An arginine on the target's first helix stands out at this site: a positive charge beside a greasy patch, facing an acidic stretch of the binder. The target is an SDR family NAD(P)-dependent oxidoreductase from Gordonia, possibly a single domain of it, and the binder is a 68-residue minibinder.

Everything below, structures and outcomes alike, was computed rather than measured, so real experiments might disagree.

Target sequence: EHTQHISRDIKKPIGGSRFKGATDLSRAAWPHLVSSGSGRLILVSSSGILANPGASAYGAAKGAIWALGNTLAMEGDRVGVQVSTLMPTAWTPMTENAYSDPTILNTLRNGMGPEHVANFVTFLAHQDTAVQGDLYQVAGGRAGRMVLAGMPRVQSTTASPEGWIDVAQELTNDSRELTPYRVTGDQFTDEMIAANPAVAEAFANMNPADLGA

Starting binder sequence: DDDDLVLSFLRALMRLLSSFREKIPPVVVYPDDDDESFALAFDGRKDDKKSRVKIYDDDDDEDVLFLS

In silico complex, binder last:
């Protein structure tokens, strides 16, 4: 049962109705948002992208929405459109069924209601709000910015699988030294520089005018 | 029920956007919906202050109307 559900979800096309709908609506809305000079596009992803057993197709589609929002945010920067992506946590029938204590249930219902997410969306839409390309986890009256981040890189000892085995513990250990992904930066160049010291030296020796070409 | 949650969210959002109308530039919100694709489109700055929620089929509907 468990394996059959996962297999069926994996066979579904990534980007099902949720991703295609988000893509179609964003494409249709974009010219209007651009012409206004101050447009906002707010996409809804899910905490399910952080792993949700039994819901792999849902999680993949919501991950695709996040990736779409990242690219649209970079494009929006150039034309005055702010793009944000949410990971809302809201009260659900499943959460309600997991508890029987009325005091606990009322506390969760009041603290996790959909009006809290609506408040946050209104904040994102407000003309005075200046954000771009961020992913927000929103639960009740609390919110946090979520980022993709890299841990420190490790050099293989040789050009072979054994070279990675030699450094596996260092490579796989957790580190608090994190490098956040930056949606609006020159991330490709930064990654090339971080990956190869010779590339870093080449860029360090370049004429600044060549970086603009 | 996820549909009831989405409707409750949309009702709260329309109330809030309307109460801040003068401060809300054109915004499109794509809410979470398992079975249909739809969006809220709102522009608080238009002379006609009406706004709508439009329902789009995800297969063939490529138009978004910003309604006054």
């Amino acid at each position: 049962e468990h394996t059959q559900h996962i297999s069926r979800d994996i066979k579904k096309p990534i980007g099902g109705s949720r991703f295609k709908g988000a893509t179609d609506l964003s494409r249709a809305a974009w010219p209007h948002l651009v012409s206004s000079g101050s447009g906002r596009l707010i996409l809804v992803s899910s905490s399910g992208i952080l792993a949700n057993p039994g819901a792999s197709a849902y999680g993949a589609a919501k991950g695709a929405i996040w990736a779409l929002g990242n690219t649209l945010a970079m494009e929006g920067d150039r034309v005055g459109v702010q793009v944000s992506t949410l990971m809302p946590t809201a009260w659900t029938p499943m959460t309600e069924n997991a508890y029987s204590d009325p005091t606990i249930l009322n506390t969760l219902r009041n603290g996790m209601g959909p009006e809290h997410v609506a408040n946050f969306v209104t904040f994102l839409a407000h003309q005075d709000t200046a954000v771009q390309g961020d992913l927000y986890q929103v639960a009740g009256g609390r919110a946090g910015r979520m980022v993709l981040a890299g841990m420190p890189r490790v050099q293989s000892t040789t050009a072979s699988p054994e070279g990675w085995i030699d450094v596996a513990q260092e490579l796989t250990n957790d580190s608090r030294e994190l490098t956040p992904y930056r949606v609006t930066g020159d991330q490709f160049t930064d990654e090339m520089i971080a990956a190869n010291p010779a590339v870093a030296e080449a860029f360090a020796n370049m004429n600044p005018a060549d970086l603009g070409a | 029920d996820d549909d009831d949650l989405v409707l409750s969210f949309l009702r709260a959002l329309m109330r809030l956007l309307s109460s801040f109308r003068e401060k809300i530039p054109p915004v499109v919100v794509y809410p979470d919906d398992d079975d249909e694709s739809f969006a809220l489109a709102f522009d608080g700055r238009k002379d006609d202050k009406k706004s709508r929620v439009k329902i789009y089929d995800d297969d063939d509907d490529e138009d978004v109307l910003f309604l006054s």

That arginine is the target's Arg18. In the starting model, the binder's Asp32 and Asp34 formed salt bridges with it. Nearby, the binder's first strand (Val27 to Tyr30) paired backbone to backbone with the target's strand at Arg40 and Ile42. The binder's long first helix laid Phe9, Leu13, Leu16 and Leu17 against the target helix containing Val117, Ala118, Val121 and Thr122. Each mutant below was made from the best design so far and compared with it.

**Mutant 1: D1Y**

The first mutation replaced Asp1, at the binder's N-terminus, with tyrosine. The aspartate had no steady contact with the target. Predicted binding was unchanged, so the starting design remained the best design so far. The new Tyr1 did reach the target's Glu96, but a single contact at the fringe of the interface probably added little.

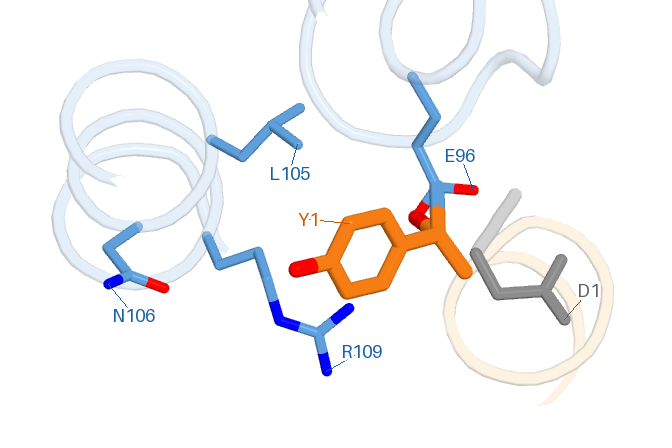
Close-up of D1Y, with the old side chain gray, the new one orange and the target's Glu96, Leu105, Asn106 and Arg109 blue; the old binder is laid onto the new pose. The close-ups each come from a single predicted structure, whose polar contacts are dashed; some don't hold up in repeat predictions, and the text doesn't count them.

**Mutant 2: Y30I**

Tyr30 sat on the binder's first strand. Its side chain hydrogen-bonded to the backbone of the target's Arg18 and Ala22 and lay against Gly21, Ala22, Leu25 and Leu43. The mutation to isoleucine gave a better predicted binder, which became the best design so far. Ile30 lost those side-chain hydrogen bonds but touched Ala22, Leu25, Ser26, Leu41 and Leu43, while the strand's backbone pairing with Ile42 stayed. The likely reason is that a compact, greasy side chain suited this mostly nonpolar pocket. Binder residues Asp2 and Leu5 also gained contacts, with the target's Pro93 and Trp91, and may have contributed.

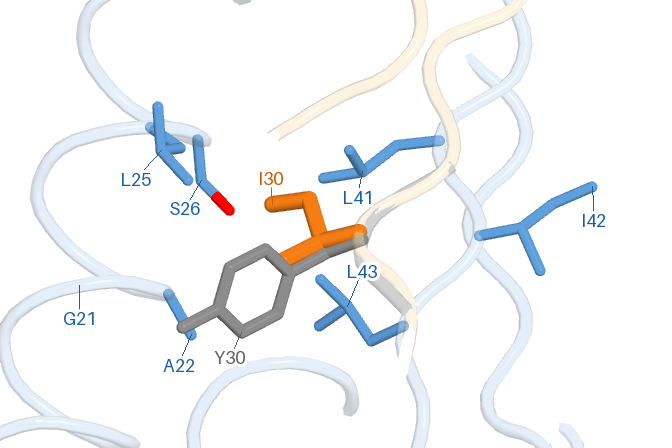
Close-up of Y30I with the target's Gly21, Ala22, Leu25, Ser26, Leu41, Ile42 and Leu43.

**Mutant 3: K23R**

Lys23, at the end of the binder's first helix, touched the target's His126 and Gln127 and shared a backbone-to-backbone hydrogen bond with Gln127. Swapping it for arginine left predicted binding unchanged, and the mutation was not kept. Arg23 reproduced all of those contacts. Since both side chains are long and positively charged, the matching result is unsurprising.

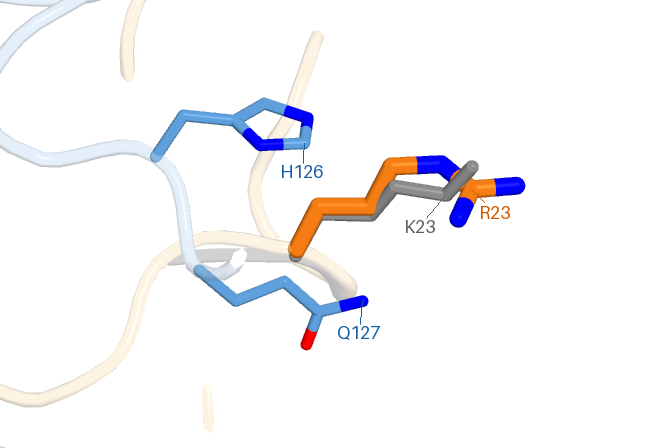
Close-up of K23R with the target's His126 and Gln127.

**Mutant 4: S51A**

Ser51 lay on the binder's third strand, with no steady contact to the target. Trading its hydroxyl for alanine's plain methyl made no real difference to predicted binding, and the best design so far stood. Ala51 had no steady contact either. Some contacts of Asp32 and Asp34 rearranged, including loss of the Asp34 salt bridge with the target's Arg18, but without a net effect.

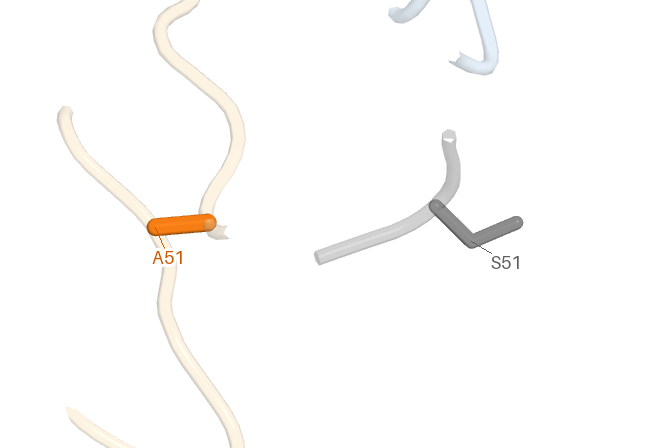
Close-up of S51A, with the old binder laid onto the new pose and no target residue close enough to be drawn.

**Mutant 5: L17H**

Leu17 belonged to the greasy face of the binder's first helix, where it rested against the target's Thr122. With histidine there, the design was a poorer predicted binder, and the mutation was dropped. His17 made no steady contact, and the whole pose shifted: Phe9 lost its contact with Val117, for example, while Phe20 picked up Thr122 and His126. Histidine is more polar than leucine, which probably suited this greasy face less well, though the shift makes it hard to put the whole loss down to one contact.

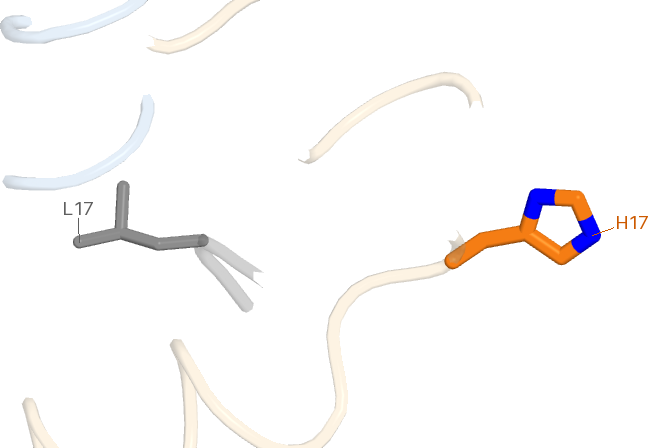
Close-up of L17H, with the old binder laid onto the new pose and no target residue close enough to be drawn.

**Mutant 6: D34E**

Asp34, in the loop after the binder's first strand, met the target's Arg18 twice, through a backbone hydrogen bond and a side-chain salt bridge. The mutation to glutamate kept the negative charge on a longer side chain. The modelled interface neither improved nor deteriorated overall, so the best design so far was retained. Glu34 only grazed Arg18, and both earlier interactions were gone. Perhaps the other acidic residues near Arg18 made up for them.

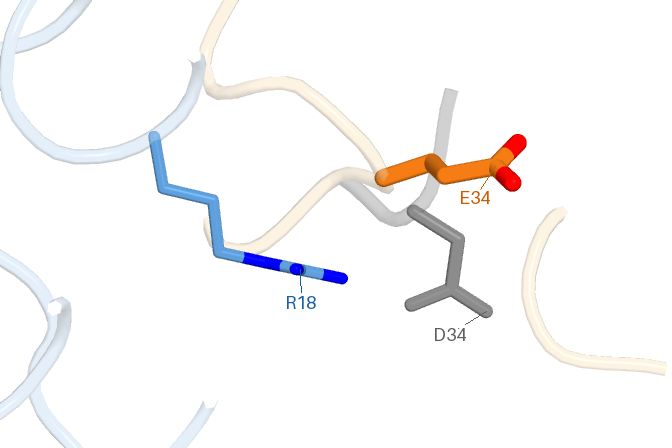
Close-up of D34E with the target's Arg18.

**Mutant 7: E36S**

Glu36 was on the binder's second strand and had no steady target contact. Replacing it with serine removed a negative charge. Predicted binding held level, and the mutation was not carried forward. Ser36 made no steady contact either. The pose moved somewhat, giving the binder's Arg15 a salt bridge with the target's Glu115 while Asp2 and Leu5 lost Pro93 and Trp91. These changes appear to have roughly balanced.

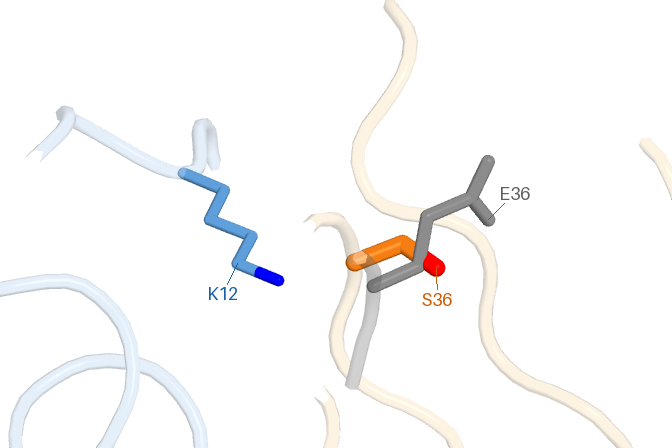
Close-up of E36S with the target's Lys12.

**Mutant 8: V28A**

Val28, in the middle of the binder's first strand, touched the target's Ala29, Leu33 and Leu41, and its backbone hydrogen-bonded to that of Arg40 and Ile42. The mutation to alanine trimmed the side chain. Even so, predicted binding was unchanged, and valine stayed in the best design so far. Ala28 lost the side-chain contacts but kept both backbone pairings. The preserved pairing may explain why the smaller residue was tolerated.

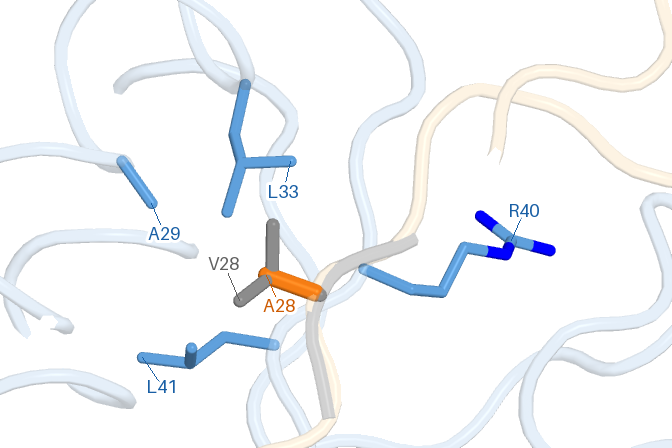
Close-up of V28A with the target's Ala29, Leu33, Arg40 and Leu41.

**Mutant 9: D33W**

Asp33, near the end of the binder's first strand, only brushed the target's Arg18. Tryptophan brought a large aromatic ring in place of a negative charge. By prediction the mutant was on a par with the best design so far, which was kept. Trp33 also did no more than brush Arg18, so its extra surface seems to have gone largely unused by the target.

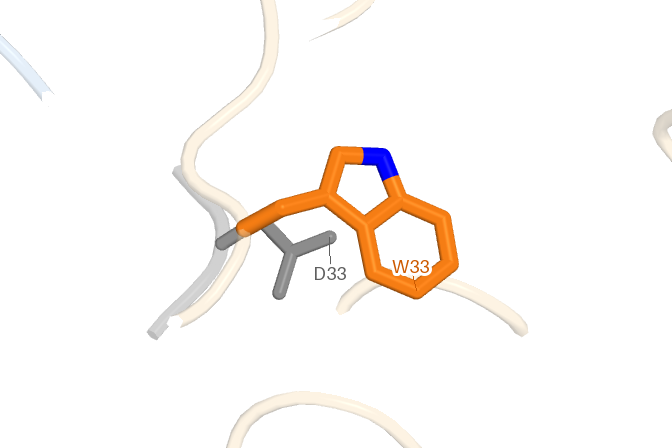
Close-up of D33W, with no target residue close enough to be drawn.

**Mutant 10: P31G**

Pro31 followed Ile30 on the binder's first strand and was only marginally in touch with the target's Val44. The mutation to glycine removed its side chain. It was computed to be favorable, and the mutant became the best design so far. Gly31 was no closer to Val44 than the proline had been. Around it, Asp32 now lay against Arg18 but lost a hydrogen bond to the target's Tyr58, Asp34 lost its salt bridge with Arg18, and Asp2 lost Pro93. The contacts do not explain the gain. Glycine is more flexible than proline, which may have let the strand settle better.

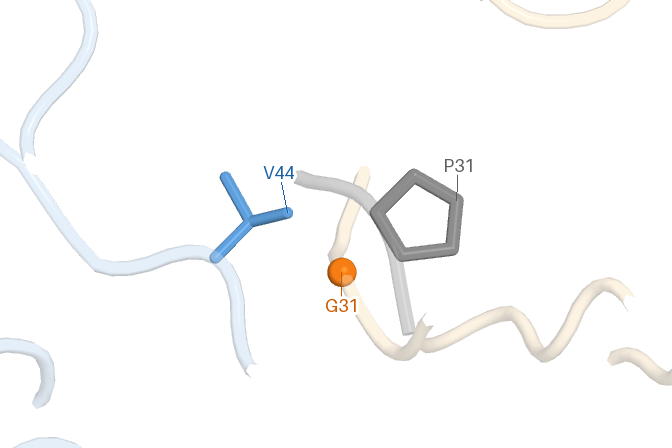
Close-up of P31G with the target's Val44.

**Mutant 11: E22D**

Glu22, near the end of the binder's first helix, was at the edge of the interface, just within reach of the target's Gln127. Aspartate kept the charge on a shorter side chain. Predicted binding did not move, and the best design so far was unaltered. Asp22 had the same faint contact. Elsewhere, the binder's Phe66 came to rest against the target's Ala28 and Ala29, without a visible benefit.

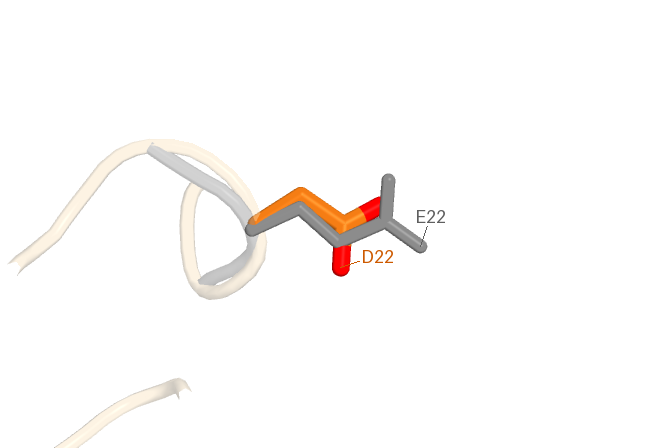
Close-up of E22D, with no target residue close enough to be drawn.

**Mutant 12: D58S**

Asp58 was in a binder loop, at most skimming the target's Ser17. The mutation to serine swapped a charge for a small polar group. The result was a tie in predicted binding, and the aspartate stayed. Ser58 had no steady contact with the target. With so little contact to begin with, there was probably little to lose.

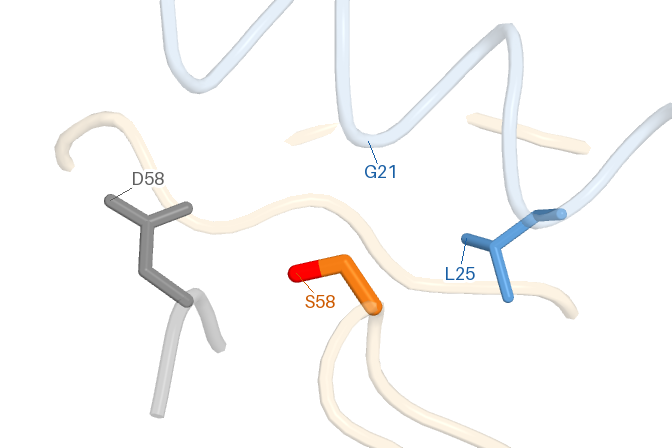
Close-up of D58S with the target's Gly21 and Leu25, the old binder laid onto the new pose.

**Mutant 13: Y56F**

Tyr56, on the binder's third strand, rested against the target's Leu25. Phenylalanine kept the ring and removed the hydroxyl. The modelled interface was neither stronger nor weaker for it, and the mutation was not kept. Phe56 made the same contact with Leu25, which suggests that the ring mattered more here than the hydroxyl.

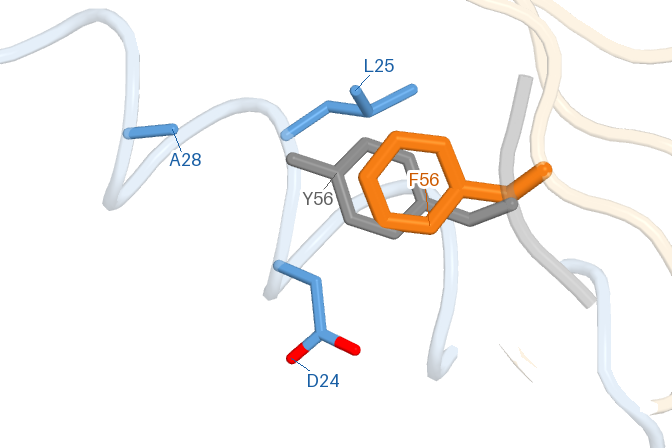
Close-up of Y56F with the target's Asp24, Leu25 and Ala28.

**Mutant 14: P26E**

Pro26, in the loop leading into the binder's first strand, touched the target's Ser36 and shared a backbone-to-backbone hydrogen bond with Arg40. Glutamate brought a longer, negatively charged side chain. Predicted binding was unchanged, so proline remained. Glu26 kept both interactions and added contacts with His32 and Leu33. The contacts alone do not show why these additions failed to help.

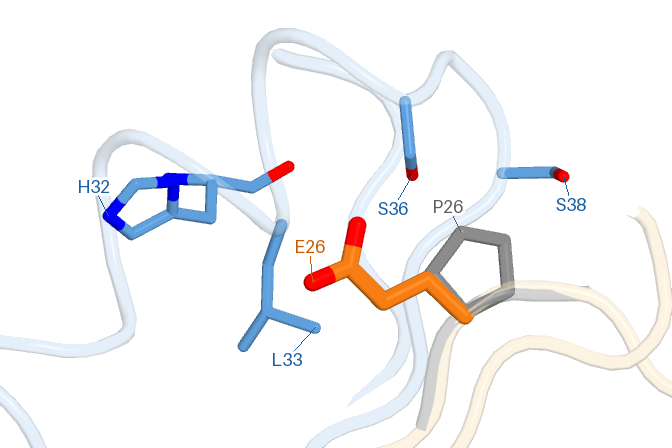
Close-up of P26E with the target's His32, Leu33, Ser36 and Ser38.

**Mutant 15: S37Q**

Ser37, on the binder's second strand, sat against the target's Gly21. Glutamine was a longer polar replacement. It came out level with the best design so far, which did not change. Gln37 gave up Gly21 for a side-chain hydrogen bond to the backbone of Arg18. One modest contact seems to have been exchanged for another.

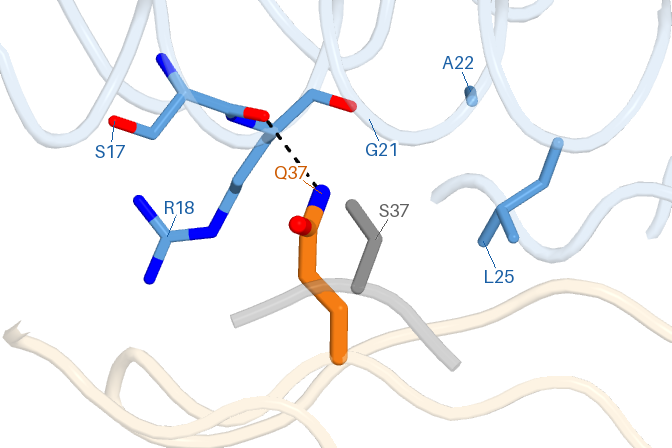
Close-up of S37Q with the target's Ser17, Arg18, Gly21, Ala22 and Leu25.

**Mutant 16: L5V**

Leu5, near the start of the binder's first helix, lay against the target's Trp91. Valine is also greasy but smaller. Predicted binding was again unchanged, and leucine was kept. Val5 lost Trp91 and was left with only a slight contact with Pro114. This outer contact therefore seems to have carried little weight.

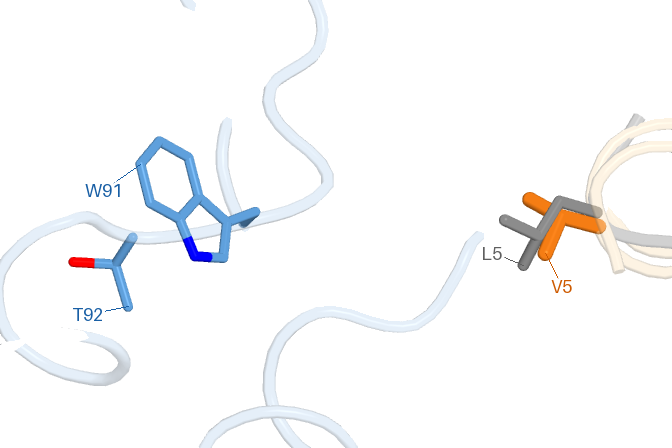
Close-up of L5V with the target's Trp91 and Thr92.

**What this target wants from a binder**

The best design overall was the P31G mutant, which also carried Y30I. It was a far better predicted binder than the starting design.

Final binder sequence: DDDDLVLSFLRALMRLLSSFREKIPPVVVIGDDDDESFALAFDGRKDDKKSRVKIYDDDDDEDVLFLS

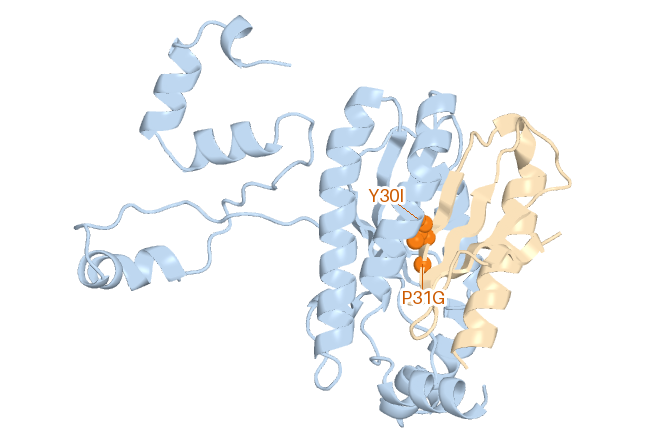
The whole final complex, with the target pale blue, the binder pale orange and the side chains that differ from the start shown as orange spheres.

The predictions favored a compact, greasy side chain at binder position 30, against the target's Ala22, Leu25, Leu41 and Leu43; isoleucine beat tyrosine there despite losing hydrogen bonds. At position 31 they favored glycine over proline, for reasons the contacts leave open.

On the first helix, leucine was preferred at position 17, and polar histidine is best avoided. Phe9, Leu13 and Leu16 formed the rest of that greasy face, but they were never varied, so their importance is only inferred. Position 5 tolerated a smaller greasy residue.

The strand pairing with Arg40 and Ile42 persisted when Val28 was trimmed to alanine, so keeping that backbone alignment looks sensible. Position 23 accepted either long, positively charged residue, and position 56 either aromatic ring.

Around Arg18, negative charge makes chemical sense, and Asp32 and Asp35 held salt bridges with it in the final model. No single contact there proved decisive, though: changing Asp34 to glutamate cost its salt bridge without changing predicted binding. Finally, new contacts at the edge, such as those of Tyr1 or Glu26, brought no predicted gain, so counting contacts alone would have been a poor guide.